Mutations in a nanobody designed against Paratox

The target was Paratox, represented by a chain of 67 residues that may be only one domain of the protein. The site was a surface made mostly of strands and loops, mixing acidic, basic and hydrophobic side chains.

Target sequence: MHKMKKFVQKNVKIIDIDNDEWQGRVIGLDYAINNDTEYDELILKPSEQRNGVVSFFENEIKSIEVI

Starting nanobody (VHH) sequence: QVQLVESGGGLVQAGDSLRLSCAASGRTFEIRYMAWFRQAPGKEREFVAAIRWSGSRTYYADSVRGRFTISKDNAKNTVNLRMNSLKSEDTAIYYCAAVDPDEPVYVFDTYSYDYWGQGTQVTVSS

Numbering runs sequentially along each chain, without an antibody scheme. All structures and outcomes here were computed, and nothing was measured in the lab. Each mutant was made from, and compared with, the best design so far, called the baseline. The starting nanobody could not be placed on the target with confidence.

The first mutant changed Y to E at position 59, in the binder's CDR2, and the prediction was that this weakened binding. An aromatic ring gave way to a negative charge, but neither version had a reliable placement, so contacts could not explain the drop. The starting design remained the baseline.

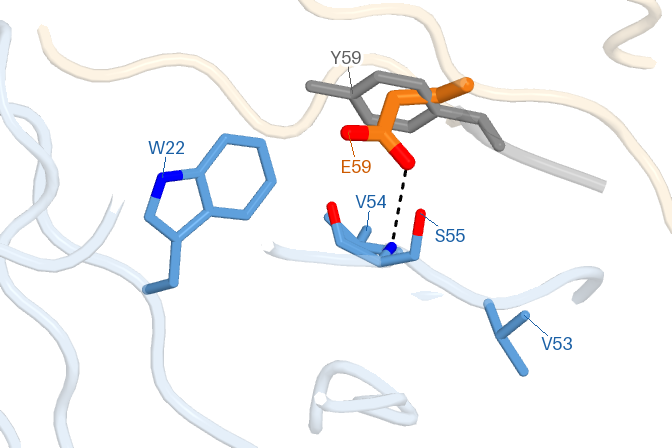
Y to E at binder position 59, near target W22, V53, V54 and S55, with the old side chain gray, the new one orange and target residues blue. Throughout, dashed lines are the polar contacts of just the one model drawn; the discussion ignores those that don't recur across predictions.

The next mutant combined Y to W at position 59 with P to F at 104 and V to T at 105, both in CDR3. By the model's reckoning, it was a weaker binder than the baseline. The mutations added aromatic bulk and a hydroxyl while removing a rigid proline. The binding mode stayed uncertain, leaving the cause unknown, and none was kept.

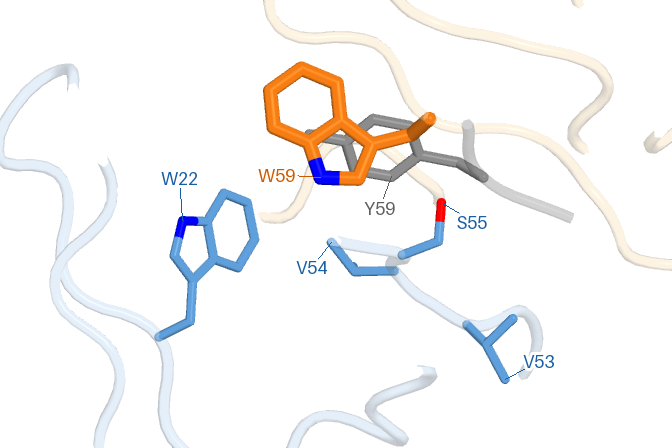
Y to W at binder position 59, with target W22, V53, V54 and S55.

The binder bearing T to R at position 58 in CDR2 and F to R at 108 in CDR3 was predicted to underperform the baseline. Both mutations added positive charge, and the second removed a hydrophobic ring. With no trustworthy complex to inspect, their effects could not be separated, and the pair was dropped.

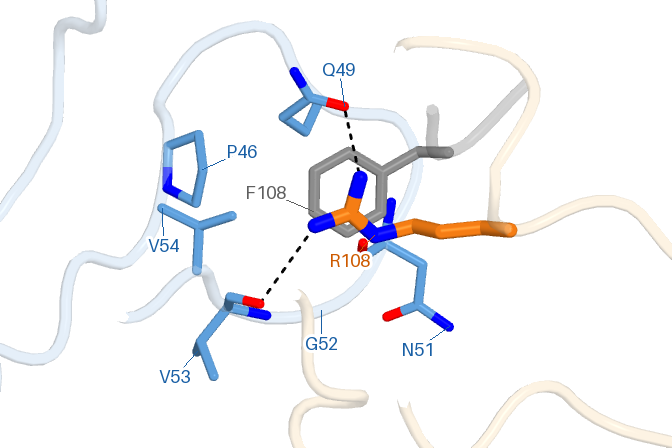
F to R at binder position 108, with target P46, Q49, G52, V53 and V54.

Changing Y to M at position 59 pushed predicted binding sharply upward. The nanobody now settled into a defined pose, with M59 resting against target W22 and V54. Methionine is nonpolar and flexible, so it probably fitted this hydrophobic patch more easily than a rigid ring or a charged glutamate. This mutant became the baseline.

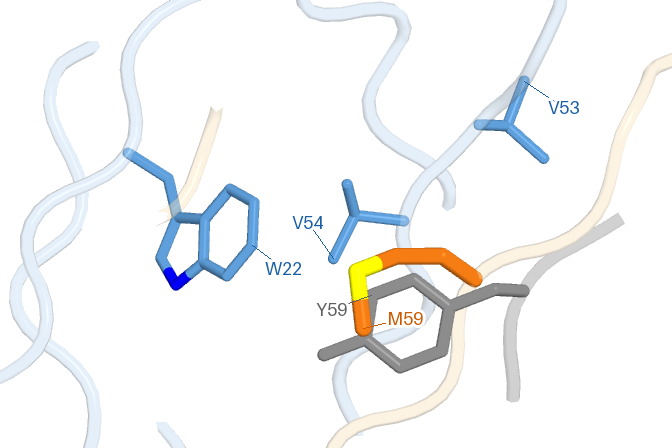
Y to M at binder position 59, with target W22, V53 and V54.

Two CDR2 mutations, R to N at position 52 and R to Q at 57, greatly weakened the modelled interaction. Binder R52 had lain against target D18 and formed a salt bridge with D20. Binder R57 had bridged target D16 and E60, packed against W22, V54 and F56, and hydrogen-bonded to the S55 backbone. The mutant adopted a different pose, with N52 hydrogen-bonding to target E41 and Q57 touching target I43. Neutral amides presumably could not hold the acidic patch, although the pair did not reveal which arginine mattered more. Both arginines stayed in the baseline.

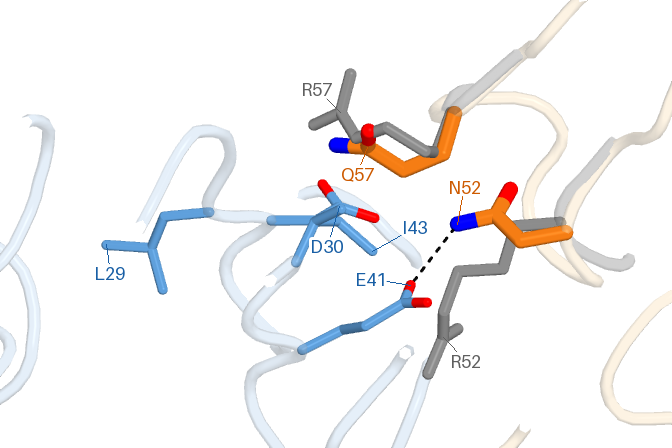
R to Q at binder position 57 and R to N at 52, with the old binder laid onto the new pose beside target L29, D30, E41 and I43.

The next mutations were G to S at position 55 in CDR2, M to Y at 59 and F to R at 108. The expectation from modelling was much weaker binding, and no dependable pose remained. Binder G55 had only grazed target D18, but M59 had covered W22 and V54, and binder F108 had nestled against target P46, R50, G52, V53 and V54. Restoring tyrosine undid the earlier gain and might have sufficed alone, while arginine at 108 would have brought like charge close to target R50. The set was discarded.

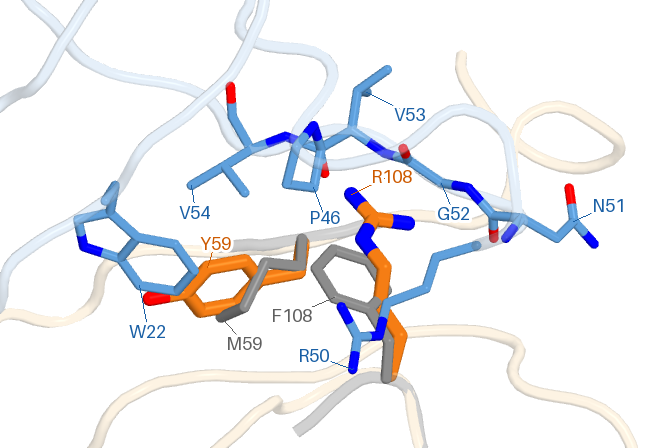
F to R at binder position 108 and M to Y at 59, laid onto the earlier design's pose, with target W22, P46, R50, V53 and V54.

A CDR2 mutant with R to K at position 52, S to N at 56 and T to R at 58 was, by the model's estimate, a stronger binder than the baseline. Binder K52 formed salt bridges with both target D18 and D20. Binder N56 kept the serine's hydrogen bond to target E60 and also packed against it. Binder R58 preserved the backbone pairing with target S55 and added salt bridges to E41 and E60, a further hydrogen bond to S55 and packing on S55 and F57. Better charge matching plausibly outweighed small losses elsewhere, including the hydrogen bond from binder Y33 to target D20. No mutation could be credited alone, and all three entered the baseline.

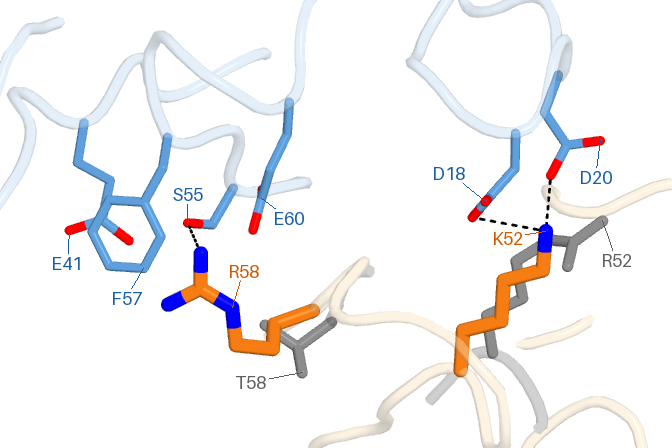
T to R at binder position 58 and R to K at 52, with target D18, D20, E41, S55, F57 and E60.

The binder carrying G to T at position 55, R to H at 58 and D to I at 109 in CDR3 fell far short of the baseline in the prediction. Binder T55 made only glancing contact with target D18 and E60. H58 kept the backbone pairing and hydrogen-bonded to target E41, but lacked arginine's salt bridges. Isoleucine could not replace the salt bridge from binder D109 to target R50. Losing charge pairs in both loops was a likely cause, and the baseline stood.

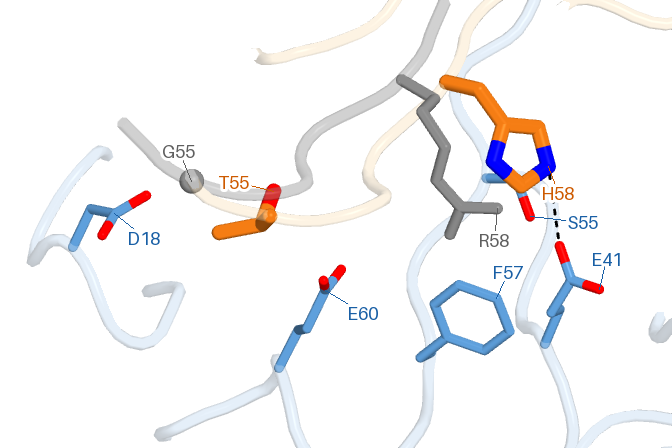
R to H at binder position 58 and G to T at 55, with target D18, E41, S55, F57 and E60.

Together, R to Y at position 58, M to F at 59 and D to Q at 109 drove computed binding steeply downward. Binder Y58 still paired with the target S55 backbone and touched F57, but its salt bridges were gone. Binder Q109 merely brushed target Q49, leaving R50 without that acidic partner. Binder F59 contacted target W22 and V54 as methionine had, so the lost charges were the more visible explanation, though a poorer fit of the ring remained possible. None was carried forward.

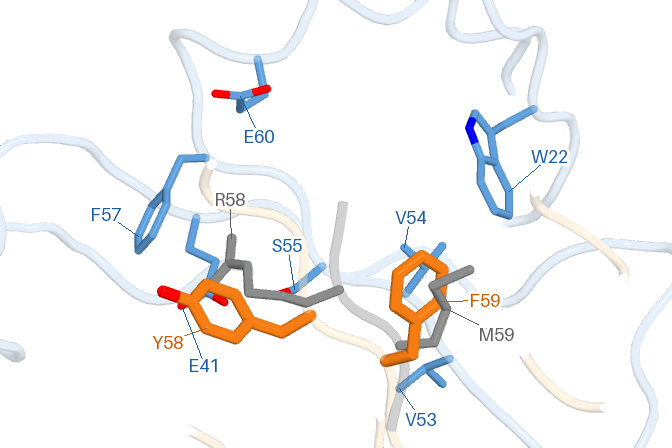
R to Y at binder position 58 and M to F at 59, with target W22, E41, V54, S55, F57 and E60.

The single mutation R to S at position 57 severely weakened the predicted interaction. Serine only skimmed target S55, F56 and E60, giving up the salt bridges to D16 and E60 and the packing against W22 and V54. Neighbouring binder M59 also lost target W22. Arginine seemed to do two jobs here, its long stem covering hydrophobic surface while its charged tip reached the acids. It was retained.

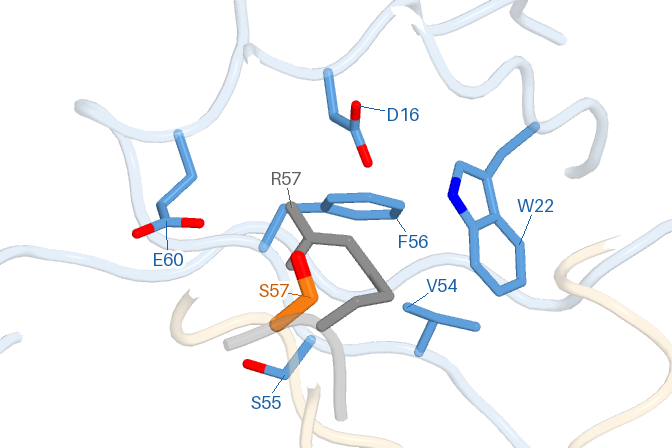
R to S at binder position 57, with target D16, W22, V54, S55, F56 and E60.

With Y to V at position 33 in CDR1 and V to A at 105, the forecast was for much weaker binding. Binder Y33 had lightly touched target D20 and W22, whereas valine made no lasting contact. Binder V105 had packed on target R50, but alanine only grazed W22. Binder R57 also came off target W22. The smaller side chains may have left the loops less well supported, though the modest direct contacts did not fully explain so large a drop. The baseline was unchanged.

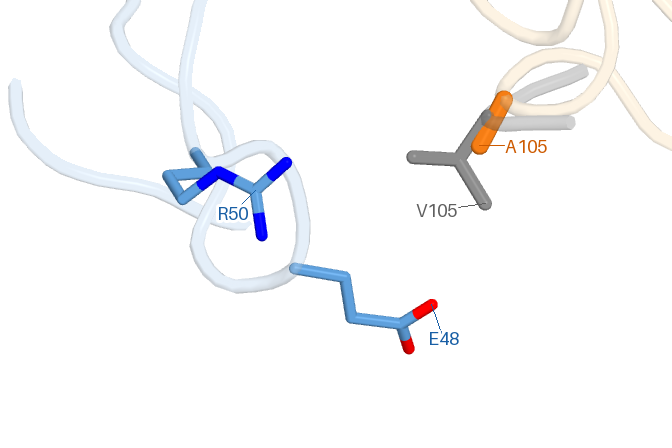
V to A at binder position 105, with target E48 and R50.

The model rated the mutant with G to T at position 55 and F to Y at 108 a far weaker binder than the baseline. Binder T55 now pressed against target D18, while Y108 left the phenylalanine's niche among target P46, R50, G52 and V54, barely reaching R50. The added hydroxyl may have suited that niche poorly. Threonine could also have distorted CDR2, since both mutants containing it lost the hydrogen bonds from binder N56 to target E60 and from binder R57 to target S55. Neither mutation was kept.

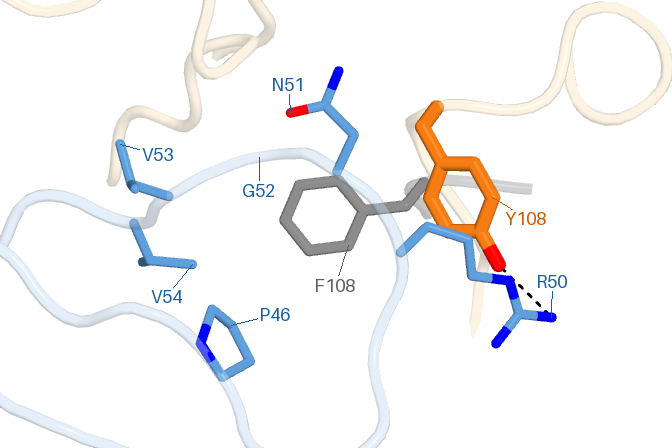
F to Y at binder position 108, with target P46, R50, G52, V53 and V54.

The binder bearing N to L at position 56 and V to F at 105 performed far below the baseline in the model. Binder L56 still touched target E60 but could not hydrogen-bond to it. Binder F105 lay against target R50 as valine had, while binder F108 lost target P46 and binder R58 lost target E41. A nonpolar group beside an acid, or crowding in CDR3, might have been responsible. Both mutations were set aside.

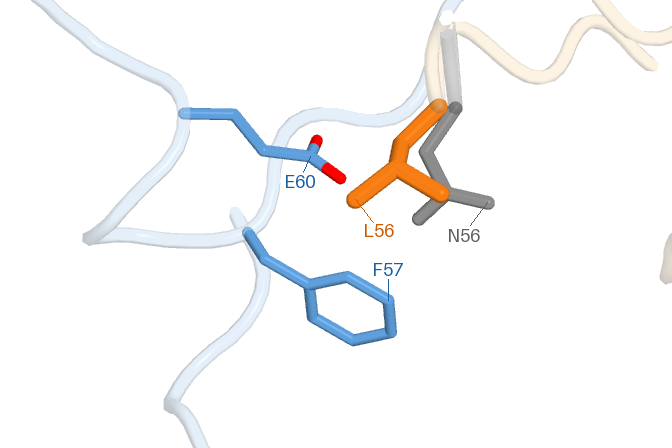
N to L at binder position 56, with target F57 and E60.

On its own, R to A at position 57 sent expected binding a long way down. Alanine retained only the contact with target F56. Binder K52 picked up target D16 and binder Y33 engaged D20 and W22, but these gains did not compensate, and binder F108 and D109 both lost target R50. As with serine, a short neutral side chain apparently could not stand in for arginine, so R57 stayed.

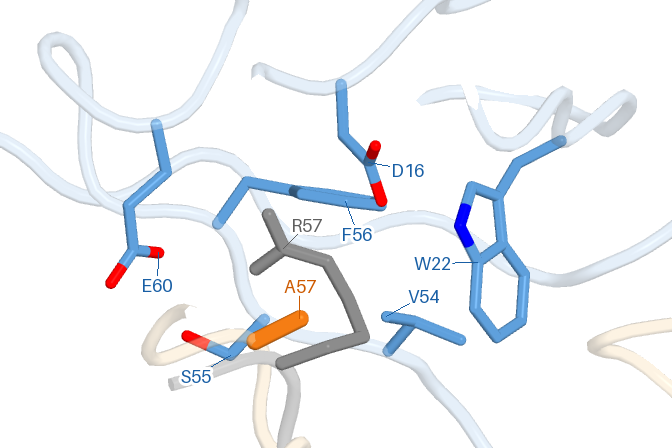
R to A at binder position 57, with target D16, W22, V54, S55, F56 and E60.

Changing K to S at position 52 and V to A at 107 in CDR3 strengthened the modelled interaction. Serine gave up the lysine's salt bridges to target D18 and D20, and neither residue at 107 made steady contact. However, binder S54 and N56 now hydrogen-bonded to target D18, with N56 leaving E60 and packing on target I17. Binder R58 lost its bridge to target E41. The smaller serine may have let CDR2 settle around D18, although an indirect effect of A107 could not be excluded. Both mutations joined the baseline.

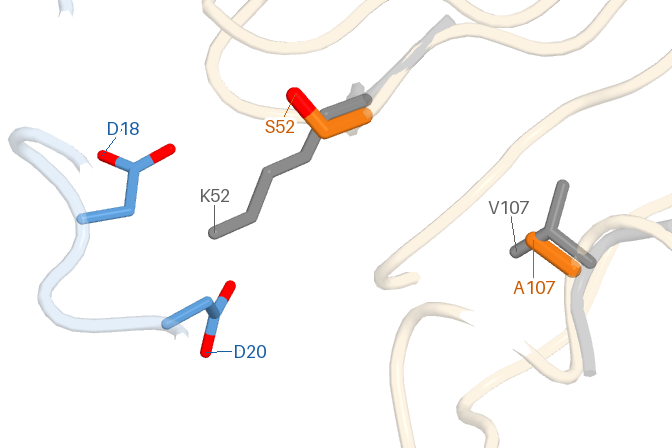
K to S at binder position 52 and V to A at 107, with target D18 and D20.

For Y to E at position 33 with V to I at 105, the prediction was a large loss of binding. Binder Y33 had brushed target W22 and V105 had rested on target R50, but neither replacement held a contact. Binder R57 lost its bonds to target E60 and S55, and M59 came away from W22. Glutamate may have been repelled by target D20, and isoleucine may have shifted CDR3. The pair was not adopted.

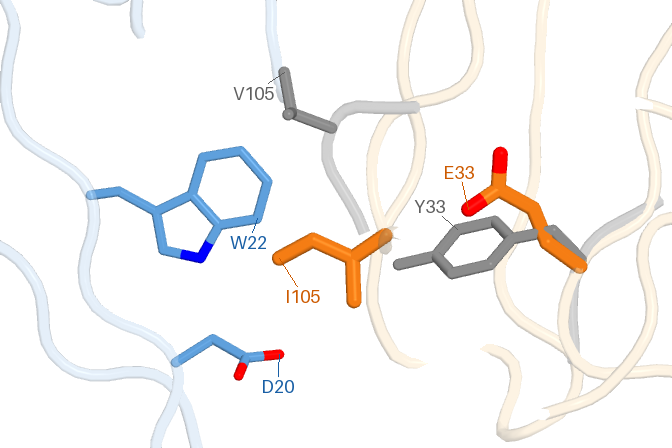
V to I at binder position 105 and Y to E at 33, with the old binder laid onto the new pose beside target D20 and W22.

The best design overall therefore carried S52, N56, R58, M59 and A107. It had a confidently modelled interface and was predicted to bind far better than the start.

Final sequence: QVQLVESGGGLVQAGDSLRLSCAASGRTFEIRYMAWFRQAPGKEREFVAAISWSGNRRMYADSVRGRFTISKDNAKNTVNLRMNSLKSEDTAIYYCAAVDPDEPVYAFDTYSYDYWGQGTQVTVSS

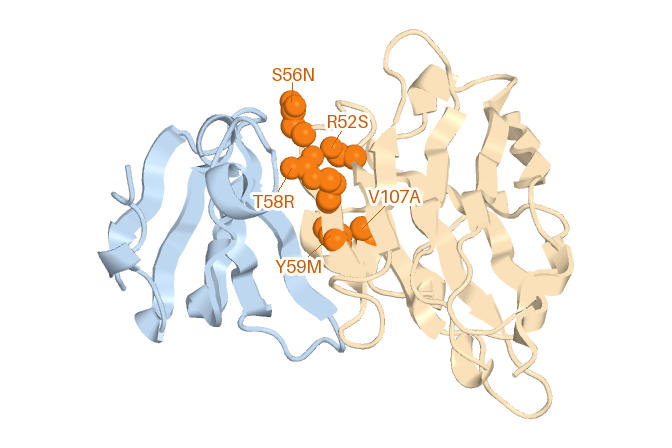
The final complex, with the target pale blue, the binder pale orange and side chains that differ from the start as orange spheres.

The predictions favored an interface built around CDR2. The clearest preferences, each shown by single mutations, were flexible, nonpolar methionine at binder position 59, against target W22 and V54, and long, positive arginine at 57, bridging target D16 and E60. Around them, the best model had binder R58 beside target F57 and E60, and small polar residues at binder 54 and 56 bonding to target D18. Binder R58 and Y60 paired backbones with target S55 and V53, while framework D62 and R65 formed salt bridges with target K45 and D30. In CDR3, binder P104 packed on target D20 and W22, F108 filled the niche by P46 and V54, and V105 and D109 met R50 with packing and negative charge.

The predictions argued most directly against short neutral residues at binder 57 and tyrosine or glutamate at 59. Combined mutations also cautioned against replacing binder Y33, G55, V105, F108 or D109, putting leucine at 56, or swapping R58 for a ring. Positive charge was not favored everywhere along the acidic patch, since the best design did without it at position 52.